Antibody Fv variants against a bacterial cytoplasmic protein

The target, a cytoplasmic protein from bacteria: MEKKILFYGMTKEKMCFNHILLNALDLSEAGFEVKIIFEGGSVTLVENFEKENTGPYKKVKEKGLIAGICFACSKALGVLEANEKSGLPLLNDMMGHAGIKKYAEEGYEIISM

The starting Fv, numbered sequentially along each chain: VH: QVQLQESGPGLVKPSETLSLTCTVSGFKAKDVKLHWVRQAPGKGLEWLGVIFSNGRTLYNTPFTSRLTISVDTSKNQFSLKLSSVTAADTAVYYCARRRNHSFQHWGQGTLVTVSS VL: EIVLTQSPDFQSVTPKEKVTITCRASQSVQRQLHWYQQKPDQSPKLLIKHASELESGIPSRFSGSGSGTDFTLTINSLEAEDAATYYCQQGETSVSTFGQGTKLEIK

Here is the predicted structure of the unmutated complex.
């Protein structure tokens, strides 16, 4: 069964977020449509992933699987300028945050971690 | 092996309803997100709509009032109905399966001509 | 709605030449921009996915580049069999959009 998967990434723990990235690649190779959102504390991981630019993060970004980064969380946690440099969208469709409504309406299964 | 095959009448009269089916083999229709795309003679590709595996549909804006996409899981078939057709609806109609954001599998296409 | 605009609409080309086709999106599609080749009376055929990833079985003379709004398809040494119409498609949203097409003909 082919599915659409949204990883709504909340964890600030880099090792745990790496599992989101690995699953996204595995599912994408299997033909699933996958999107990842950096939300909550995970917005603080982006700068480090960008500097390293290696392993799963690089591949995920090259495949266009990252929908974006929460704007409001980036601002609140003091990483807005760093996240702007990533070239990834800053999402604000839910009162300044990245919402899941459009994904739910389009039949995505939502995995929040 | 995935195969998609369109079928339907080649000729439809103006103001009537165009009806097509897409027969799927190599997987179950209930597990697939199926798209319809058309191409008028000498023109480009025009996306019409999609039916998701949960049964929800999304249509290209100009077609929202005339287009119905549906699935019959018992027949492993998808259907397209386009009402109130005119000569502008003359085209080759494709069903296509989108995987990982791109259209990797296409049917052979079927020409539908709208004429008196 | 995301509009994709290709350039040029038509190009007469000579074998062995390098050919460049562009696709511009009205909004960012990140890297979810895909290229198709369509020969007369045939279904479209996927060439490049995710802006730059060559589909299996496609000759290496084809390459793609770009991200965001501006994308390029390149044929580095054109062969006669590459005479066809080329389309870009965005897959960022569940609504798919195609460019208007670029027709390549051999001189």
């Amino acid at each position: 069964m082919e599915k659409k998967i949204l990883f709504y990434g909340m964890t600030k723990e880099k090792m745990c977020f790496n599992h989101i990235l690995l699953n996204a690649l595995d599912l994408s190779e299997a033909g699933f449509e996958v999107k990842i959102i950096f939300e909550g504390g995970s917005v603080t991981l982006v700068e480090n992933f960008e500097k390293e630019n290696t392993g799963p993060y690089k591949k995920v970004k090259e495949k266009g699987l990252i929908a974006g980064i929460c704007f409001a969380c980036s601002k609140a946690l003091g990483v807005l300028e760093a996240n702007e440099k990533s070239g990834l969208p800053l999402l604000n469709d839910m009162m300044g945050h990245a919402g899941i409504k459009k994904y739910a309406e389009e039949g995505y299964e939502i995995i929040s971690m | 092996q995935v195969q998609l095959q369109e079928s339907g009448p080649g000729l439809v009269k103006p103001s009537e309803t165009l009806s097509l089916t897409c027969t799927v083999s190599g997987f179950k229709a209930k597990d697939v997100k199926l798209h319809w795309v058309r191409q008028a003679p000498g023109k480009g590709l025009e996306w019409l709509g999609v039916i998701f595996s949960n049964g929800r549909t999304l249509y290209n804006t100009p077609f929202t009032s005339r287009l119905t996409i549906s699935v019959d899981t018992s027949k492993n078939q998808f259907s397209l109905k386009l009402s109130s057709v005119t000569a502008a609806d003359t085209a080759v109609y494709y069903c296509a399966r989108r995987r990982n954001h791109s259209f990797q599998h296409w049917g052979q296409g079927t020409l539908v001509t709208v004429s008196s | 709605e995301i509009v994709l605009t290709q350039s040029p609409d038509f190009q007469s080309v000579t074998p062995k030449e390098k050919v460049t086709i562009t696709c511009r999106a009205s909004q960012s599609v990140q890297r979810q921009l895909h290229w198709y080749q369509q020969k007369p009376d045939q279904s479209p055929k996927l060439l490049i996915k995710h802006a730059s990833e060559l589909e299996s079985g496609i000759p290496s003379r084809f390459s793609g580049s770009g991200s965001g709004t501006d994308f390029t398809l390149t044929i580095n040494s054109l062969e006669a069999e590459d005479a066809a119409t080329y389309y870009c498609q965005q897959g960022e949203t569940s609504v798919s959009t195609f460019g208007q097409g670029t027709k390549l003909e051999i001189k």

All structures and binding outcomes here come from a structure prediction model, and none has been measured.

1. Problem: How does light-chain Q30L+S94F compare with the starting design, the first baseline? Solution: Predicted affinity is far lower. In the baseline, light-chain Q30 hydrogen-bonds to the backbone of target I66 and rests against target P89, while light-chain S94 hydrogen-bonds to target K4 and E106. The candidate cannot be placed reliably, but neither hydrophobic side chain could supply those bonds.

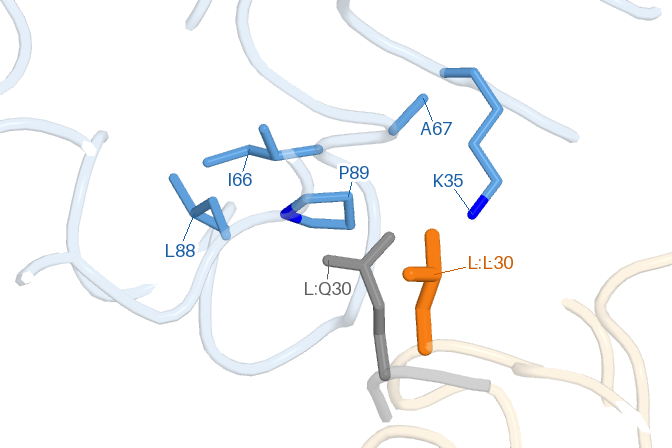
Light-chain Q30L near target I66, A67 and P89, with the old side chain gray, the new one orange and target residues blue. These views use one predicted model apiece and draw its polar contacts as dashes; the discussion ignores those that don't recur across predictions.

2. Problem: What does heavy-chain D31P + light-chain S94R do? Solution: It underperforms by a wide margin in silico. Heavy-chain D31 lies against target M1, and light-chain S94 bonds to target K4. Proline may distort the loop, and arginine may repel that lysine, but there is no dependable structure to check either idea.

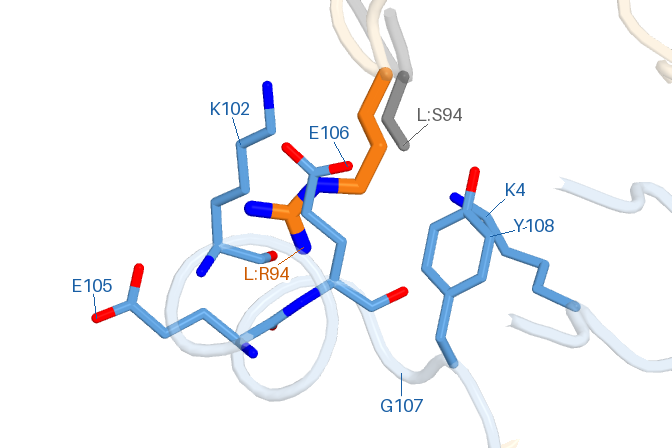
Light-chain S94R, overlaid on the earlier pose, near target K4, E105 and E106.

3. Problem: How does heavy-chain K30R+R97K fare? Solution: It is expected to be a weaker binder. Heavy-chain K30 only grazes target M1, whereas heavy-chain R97 forms a salt bridge with target E2. The new arrangement is uncertain. Since the charges are preserved, side-chain reach or shape may matter.

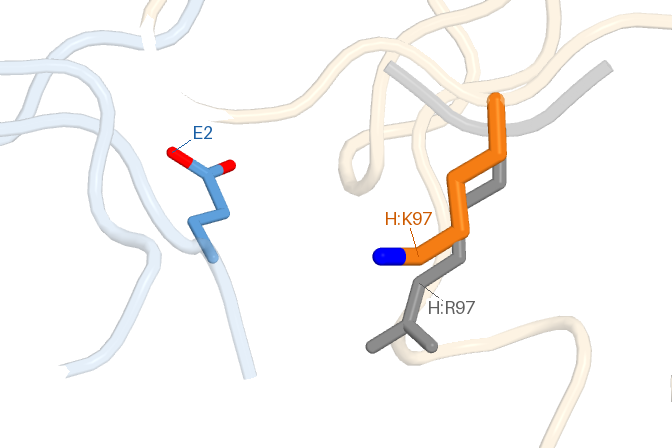
Heavy-chain R97K beside target E2.

4. Problem: What follows from heavy-chain H101F alone? Solution: Predicted affinity is far higher, and this candidate becomes the baseline. Like histidine, phenylalanine in this CDR-H3 position lies against target E33 and hydrogen-bonds to it through the backbone, but it also reaches target K35. The larger, nonpolar ring probably suits the hydrocarbon stretches of these charged side chains. The gain comes even though heavy-chain F52 and R56 lose their packing against target E106 and E105, respectively.

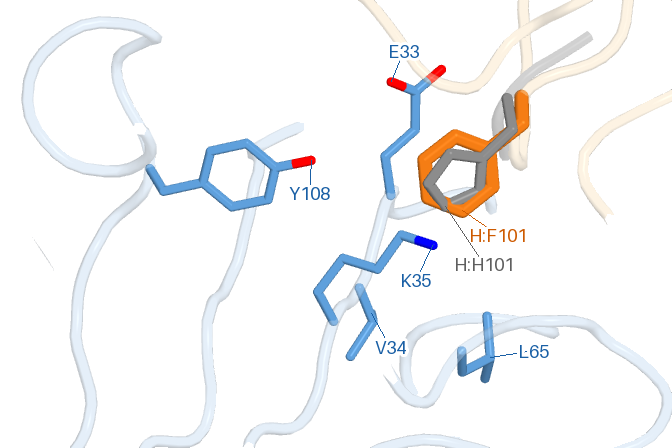
Heavy-chain H101F with target E33, V34 and K35.

5. Problem: How does heavy-chain R99K+F101S compare with this baseline? Solution: It is expected to be a much weaker binder. Heavy-chain R99 pairs with target E2, bonds to the backbone of target A30 and touches target G31. No trustworthy pose emerges. Lysine may not reproduce those contacts, and serine lacks the ring that covers target E33 and K35.

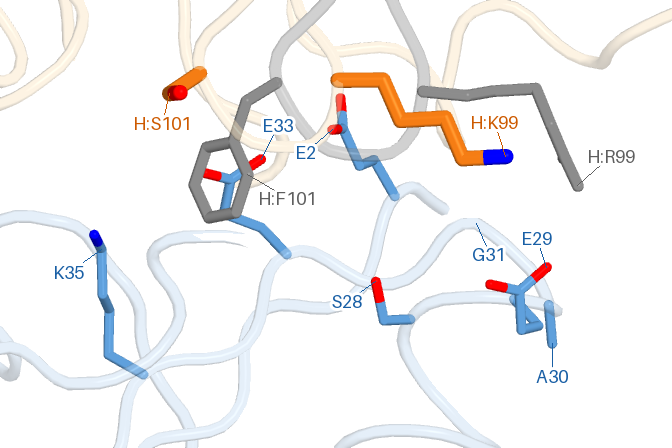
Heavy-chain R99K+F101S with target E2, A30, G31, E33 and K35.

6. Problem: What is the effect of heavy-chain K33R + light-chain Q32N? Solution: Predicted affinity is much lower. At heavy-chain 33, lysine only skims the target, while arginine packs against target K4 and E33 and forms a salt bridge with the latter. However, the shorter light-chain N32 loses glutamine's hydrogen bonds to the backbone of target K63 and G64. That loss plausibly outweighs the new contacts.

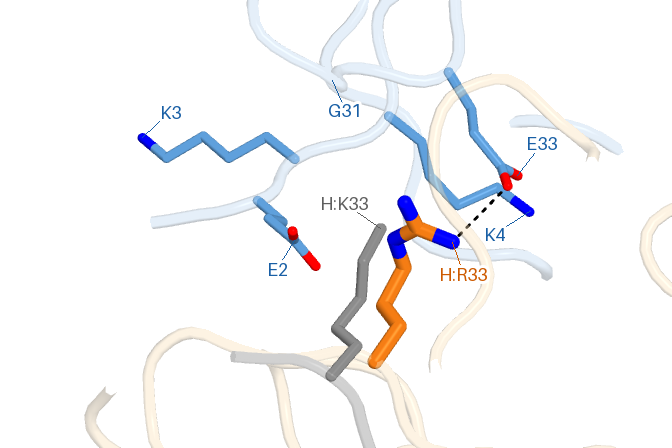
Heavy-chain K33R near target E2, K4 and E33.

7. Problem: Where does light-chain R31Y+S94Q rank? Solution: It heavily underperforms the baseline in silico. Light-chain R31 bonds to the backbone of target E62 and leans on target E62 and G64, while light-chain S94 bonds to target K4. Either replacement could upset this polar fit, though the candidate's placement is too uncertain to say.

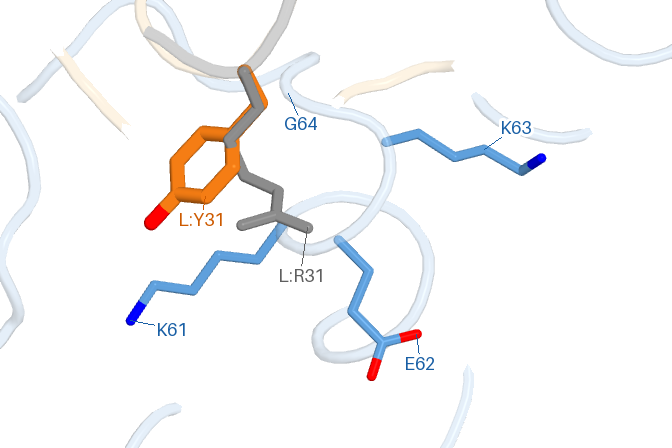
Light-chain R31Y, overlaid on the earlier pose, beside target E62, K63 and G64.

8. Problem: What happens with heavy-chain N100D + light-chain S96W? Solution: This is expected to be a far weaker binder. Heavy-chain N100 hydrogen-bonds to target S28 and pairs backbone to backbone with target G31. Light-chain S96 makes no consistent target contact, but a bulky tryptophan there might crowd neighboring loops. Without a reliable pose, the contacts do not explain the result.

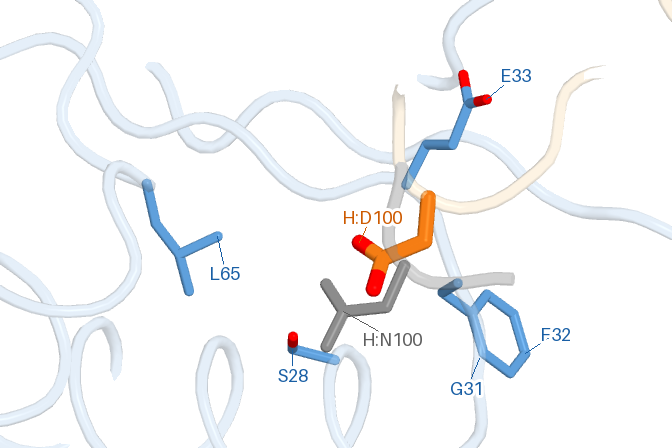
Heavy-chain N100D near target S28, G31 and F32.

9. Problem: How does heavy-chain S53R+F101P perform? Solution: Its predicted affinity is far lower. Heavy-chain S53 just brushes target M1 and E2, while heavy-chain F101 provides ring packing and a backbone hydrogen bond at target E33. The model settles on no clear arrangement. Proline removes the aromatic ring and constrains the backbone, making it a likely but unisolated cause.

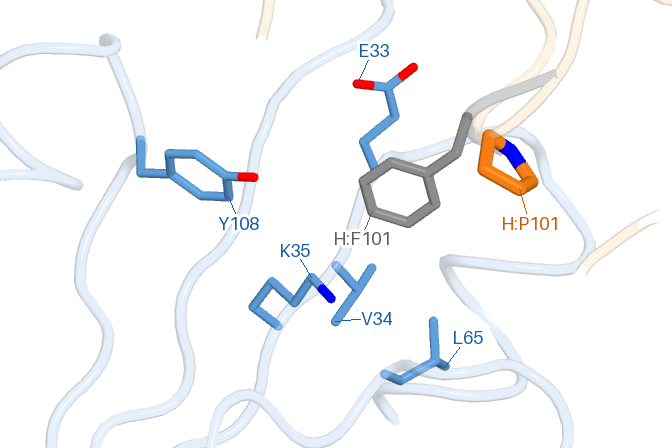
Heavy-chain F101P, overlaid on the earlier pose, with target E33, V34 and K35.

10. Problem: What comes of heavy-chain K33R+N100D? Solution: It outperforms the baseline in silico, and both changes carry forward. Unlike the loosely engaged lysine, heavy-chain R33 forms a salt bridge with target E33, packs against target K4 and bonds to the backbone of target E2. Heavy-chain D100 keeps asparagine's bonds to target S28 and G31 and adds a salt bridge with target K63. Complementary charges probably help. This suggests that light-chain Q32N and S96W were the liabilities in candidates 6 and 8, although none of these changes is tested alone.

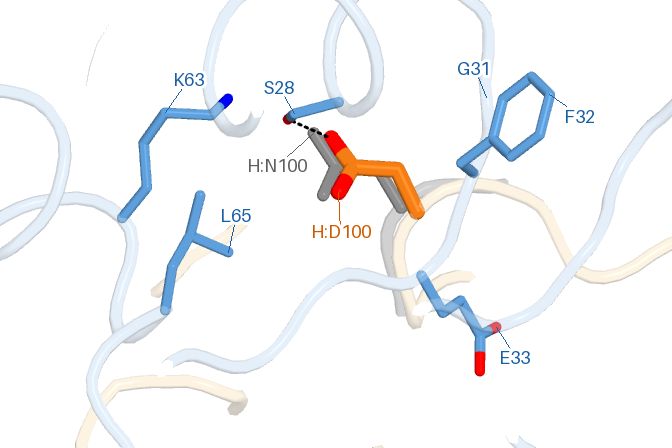
Heavy-chain N100D with target S28, G31 and K63.

11. Problem: How does heavy-chain F52Y+R97D compare? Solution: It is expected to be a stronger binder and becomes the baseline. Heavy-chain F52 hardly reaches the target, but tyrosine lies against target E2 and K4 and hydrogen-bonds to the lysine. Heavy-chain D97 gives up arginine's salt bridge with target E2 and has no stable target contact. Nearby, heavy-chain D31 gains a salt bridge with target K3, while heavy-chain R33 loses its bond to target E2 and sits close to the like-charged target K3. The gain may reflect tyrosine's hydroxyl, this rearrangement, or both.

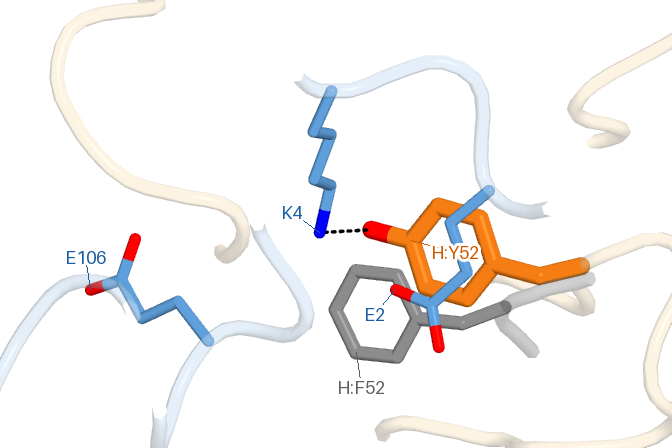
Heavy-chain F52Y with target E2, K4 and E106.

12. Problem: What does heavy-chain D31N + light-chain E92T do? Solution: Predicted affinity is much lower. Heavy-chain D31 and light-chain E92 form salt bridges with target K3 and K35, respectively. The candidate has no well-defined pose, but neutralizing the partners of these lysines is a reasonable explanation.

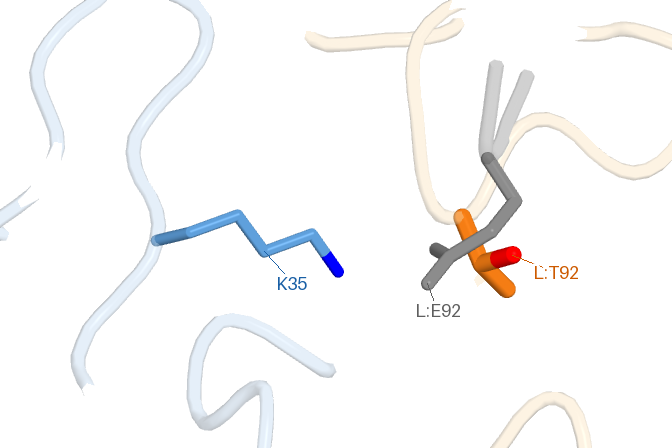
Light-chain E92T beside target K35.

13. Problem: How does heavy-chain R56H+R99Y fare? Solution: In silico, it underperforms sharply. Heavy-chain R56 forms a salt bridge with target E2 and bonds to the backbone of target E106, despite the like-charged target K4 nearby. Heavy-chain R99 rests on target G31. The new contacts are unresolved, but the shorter, mostly neutral histidine probably cannot keep the salt bridge, and tyrosine may fit poorly.

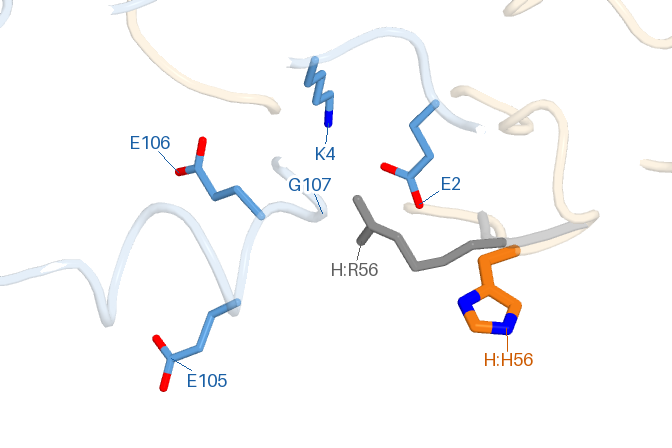
Heavy-chain R56H, overlaid on the earlier pose, near target E2, K4 and E106.

14. Problem: What is the effect of heavy-chain Y52H alone? Solution: The candidate is expected to be a far weaker binder. Histidine merely brushes target E2 and E105, losing tyrosine's packing and its hydrogen bond to target K4. The salt bridge between heavy-chain D31 and target K3 also disappears, though heavy-chain S53 gains contact with target E2. Tyrosine's reach and hydroxyl appear to help organize this part of the interface.

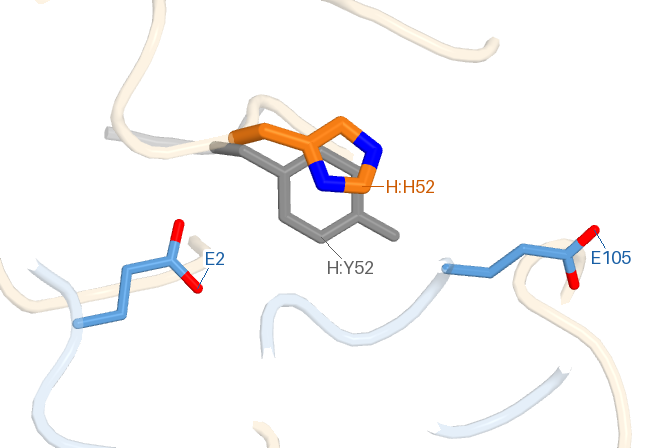
Heavy-chain Y52H near target E2 and E105, with the old binder overlaid on the new pose.

15. Problem: Where does heavy-chain D100Y + light-chain R31K rank? Solution: Predicted affinity is far lower than the baseline's. Heavy-chain Y100 touches target S28 and keeps the backbone bond to target G31, but trades the salt bridge with target K63 for packing and a hydrogen bond. Light-chain K31 lies along target E62, K63 and G64 without arginine's bond to the target backbone, and light-chain H50 loses its bond to the backbone of target K63. Added packing seems a poor substitute for these polar contacts.

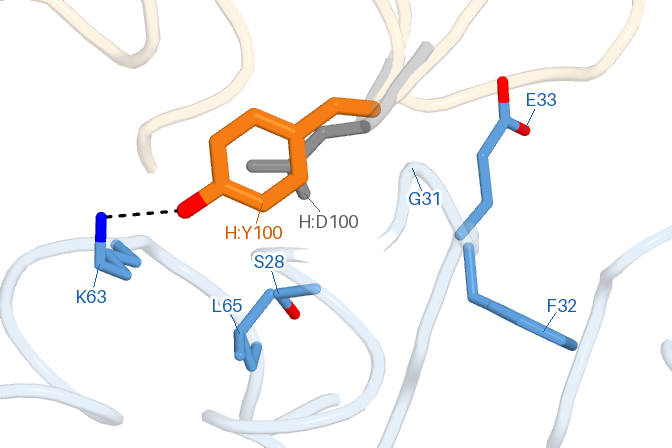
Heavy-chain D100Y with target S28, G31 and K63.

16. Problem: What happens with light-chain R31N+S94N? Solution: It underperforms greatly in silico. Light-chain N31 still touches target G64 but loses the bond to the backbone of target E62, probably because it is too short. Light-chain N94 keeps serine's partners, bonding to target K4 and the backbone of target E106. However, heavy-chain Y52 loses its hold on target K4, so part of the cost may be indirect.

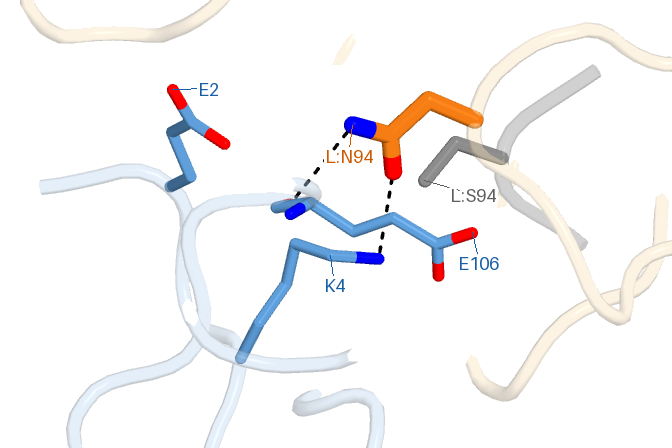
Light-chain S94N with target E2, K4 and E106.

17. Problem: How does heavy-chain R33H+R99T perform? Solution: It is expected to be a much weaker binder. Heavy-chain R33 lies against target K3 and bonds to the backbone of target G31, which heavy-chain R99 also touches. The candidate cannot be positioned with confidence. Shorter side chains may fail to span these gaps, outweighing any relief of repulsion near target K3.

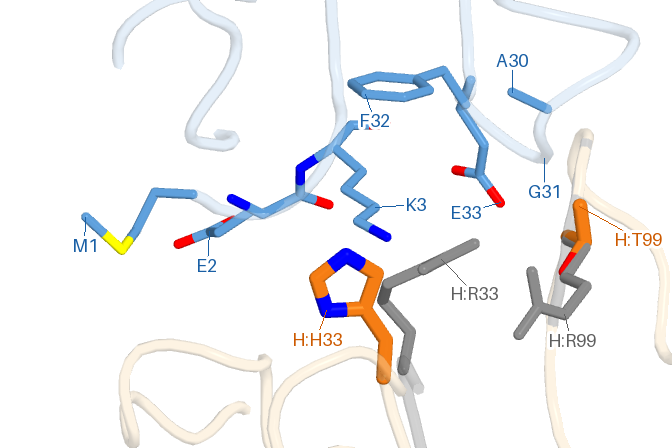
Heavy-chain R33H+R99T, overlaid on the earlier pose, near target K3, G31 and E33.

18. Problem: What follows from heavy-chain Y52I+S53D? Solution: Predicted affinity is far lower. In the baseline, heavy-chain Y52 engages target E2 and K4, and heavy-chain S53 bonds to the backbone of target M1. The candidate adopts a different pose, in which isoleucine only grazes target E105 and aspartate target G107. Losing the grip on the target's N-terminus may allow this shift.

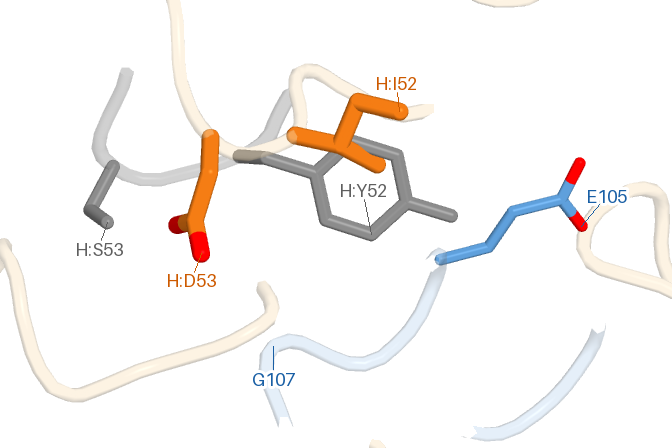
Heavy-chain Y52I+S53D near target E105 and G107, with the old binder overlaid on the new pose.

The best design overall is candidate 11, which carries heavy-chain K33R+F52Y+R97D+N100D+H101F and an unchanged light chain. Its predicted affinity is far higher than the starting design's, and its interface is modelled with confidence.

Its sequence: VH: QVQLQESGPGLVKPSETLSLTCTVSGFKAKDVRLHWVRQAPGKGLEWLGVIYSNGRTLYNTPFTSRLTISVDTSKNQFSLKLSSVTAADTAVYYCADRRDFSFQHWGQGTLVTVSS VL: EIVLTQSPDFQSVTPKEKVTITCRASQSVQRQLHWYQQKPDQSPKLLIKHASELESGIPSRFSGSGSGTDFTLTINSLEAEDAATYYCQQGETSVSTFGQGTKLEIK

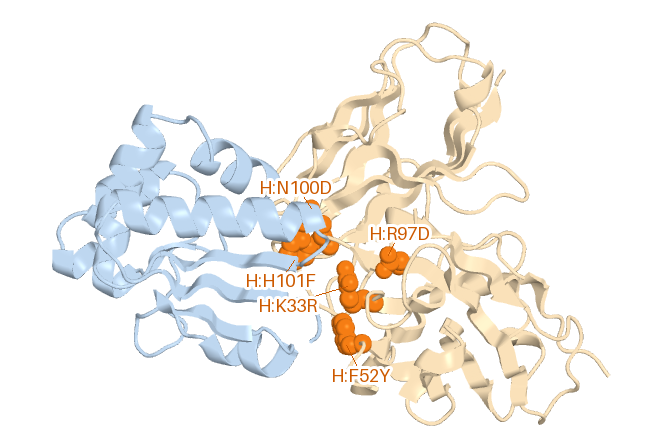
The whole final complex, with the target pale blue, the binder pale orange and side chains that differ from the start as orange spheres.

Against this target, the predictions most clearly favor particular aromatic side chains: heavy-chain F101 over target E33, V34 and K35, and heavy-chain Y52 against target E2 and K4. Single changes show that histidine does far worse at either position.

They also favor acidic partners for the target's lysines: heavy-chain D31 for target K3, light-chain E92 for target K35, and heavy-chain D100 with the unvaried light-chain E53 for target K63. Long polar side chains, namely heavy-chain R33 and R56 and light-chain Q30, R31 and Q32, reach the target's backbone, while the small light-chain S94 bonds to target K4 and E106. These preferences rest on paired changes and modelled contacts, so they are less certain individually.

The predictions argue against shortening those long side chains, neutralizing the acids, adding bulk at light-chain 94 or 96, or putting proline at heavy-chain 31 or 101. Still, not every salt bridge needs preserving: the favored design gives up the one at heavy-chain 97 and engages target E2 through CDR-H2 instead.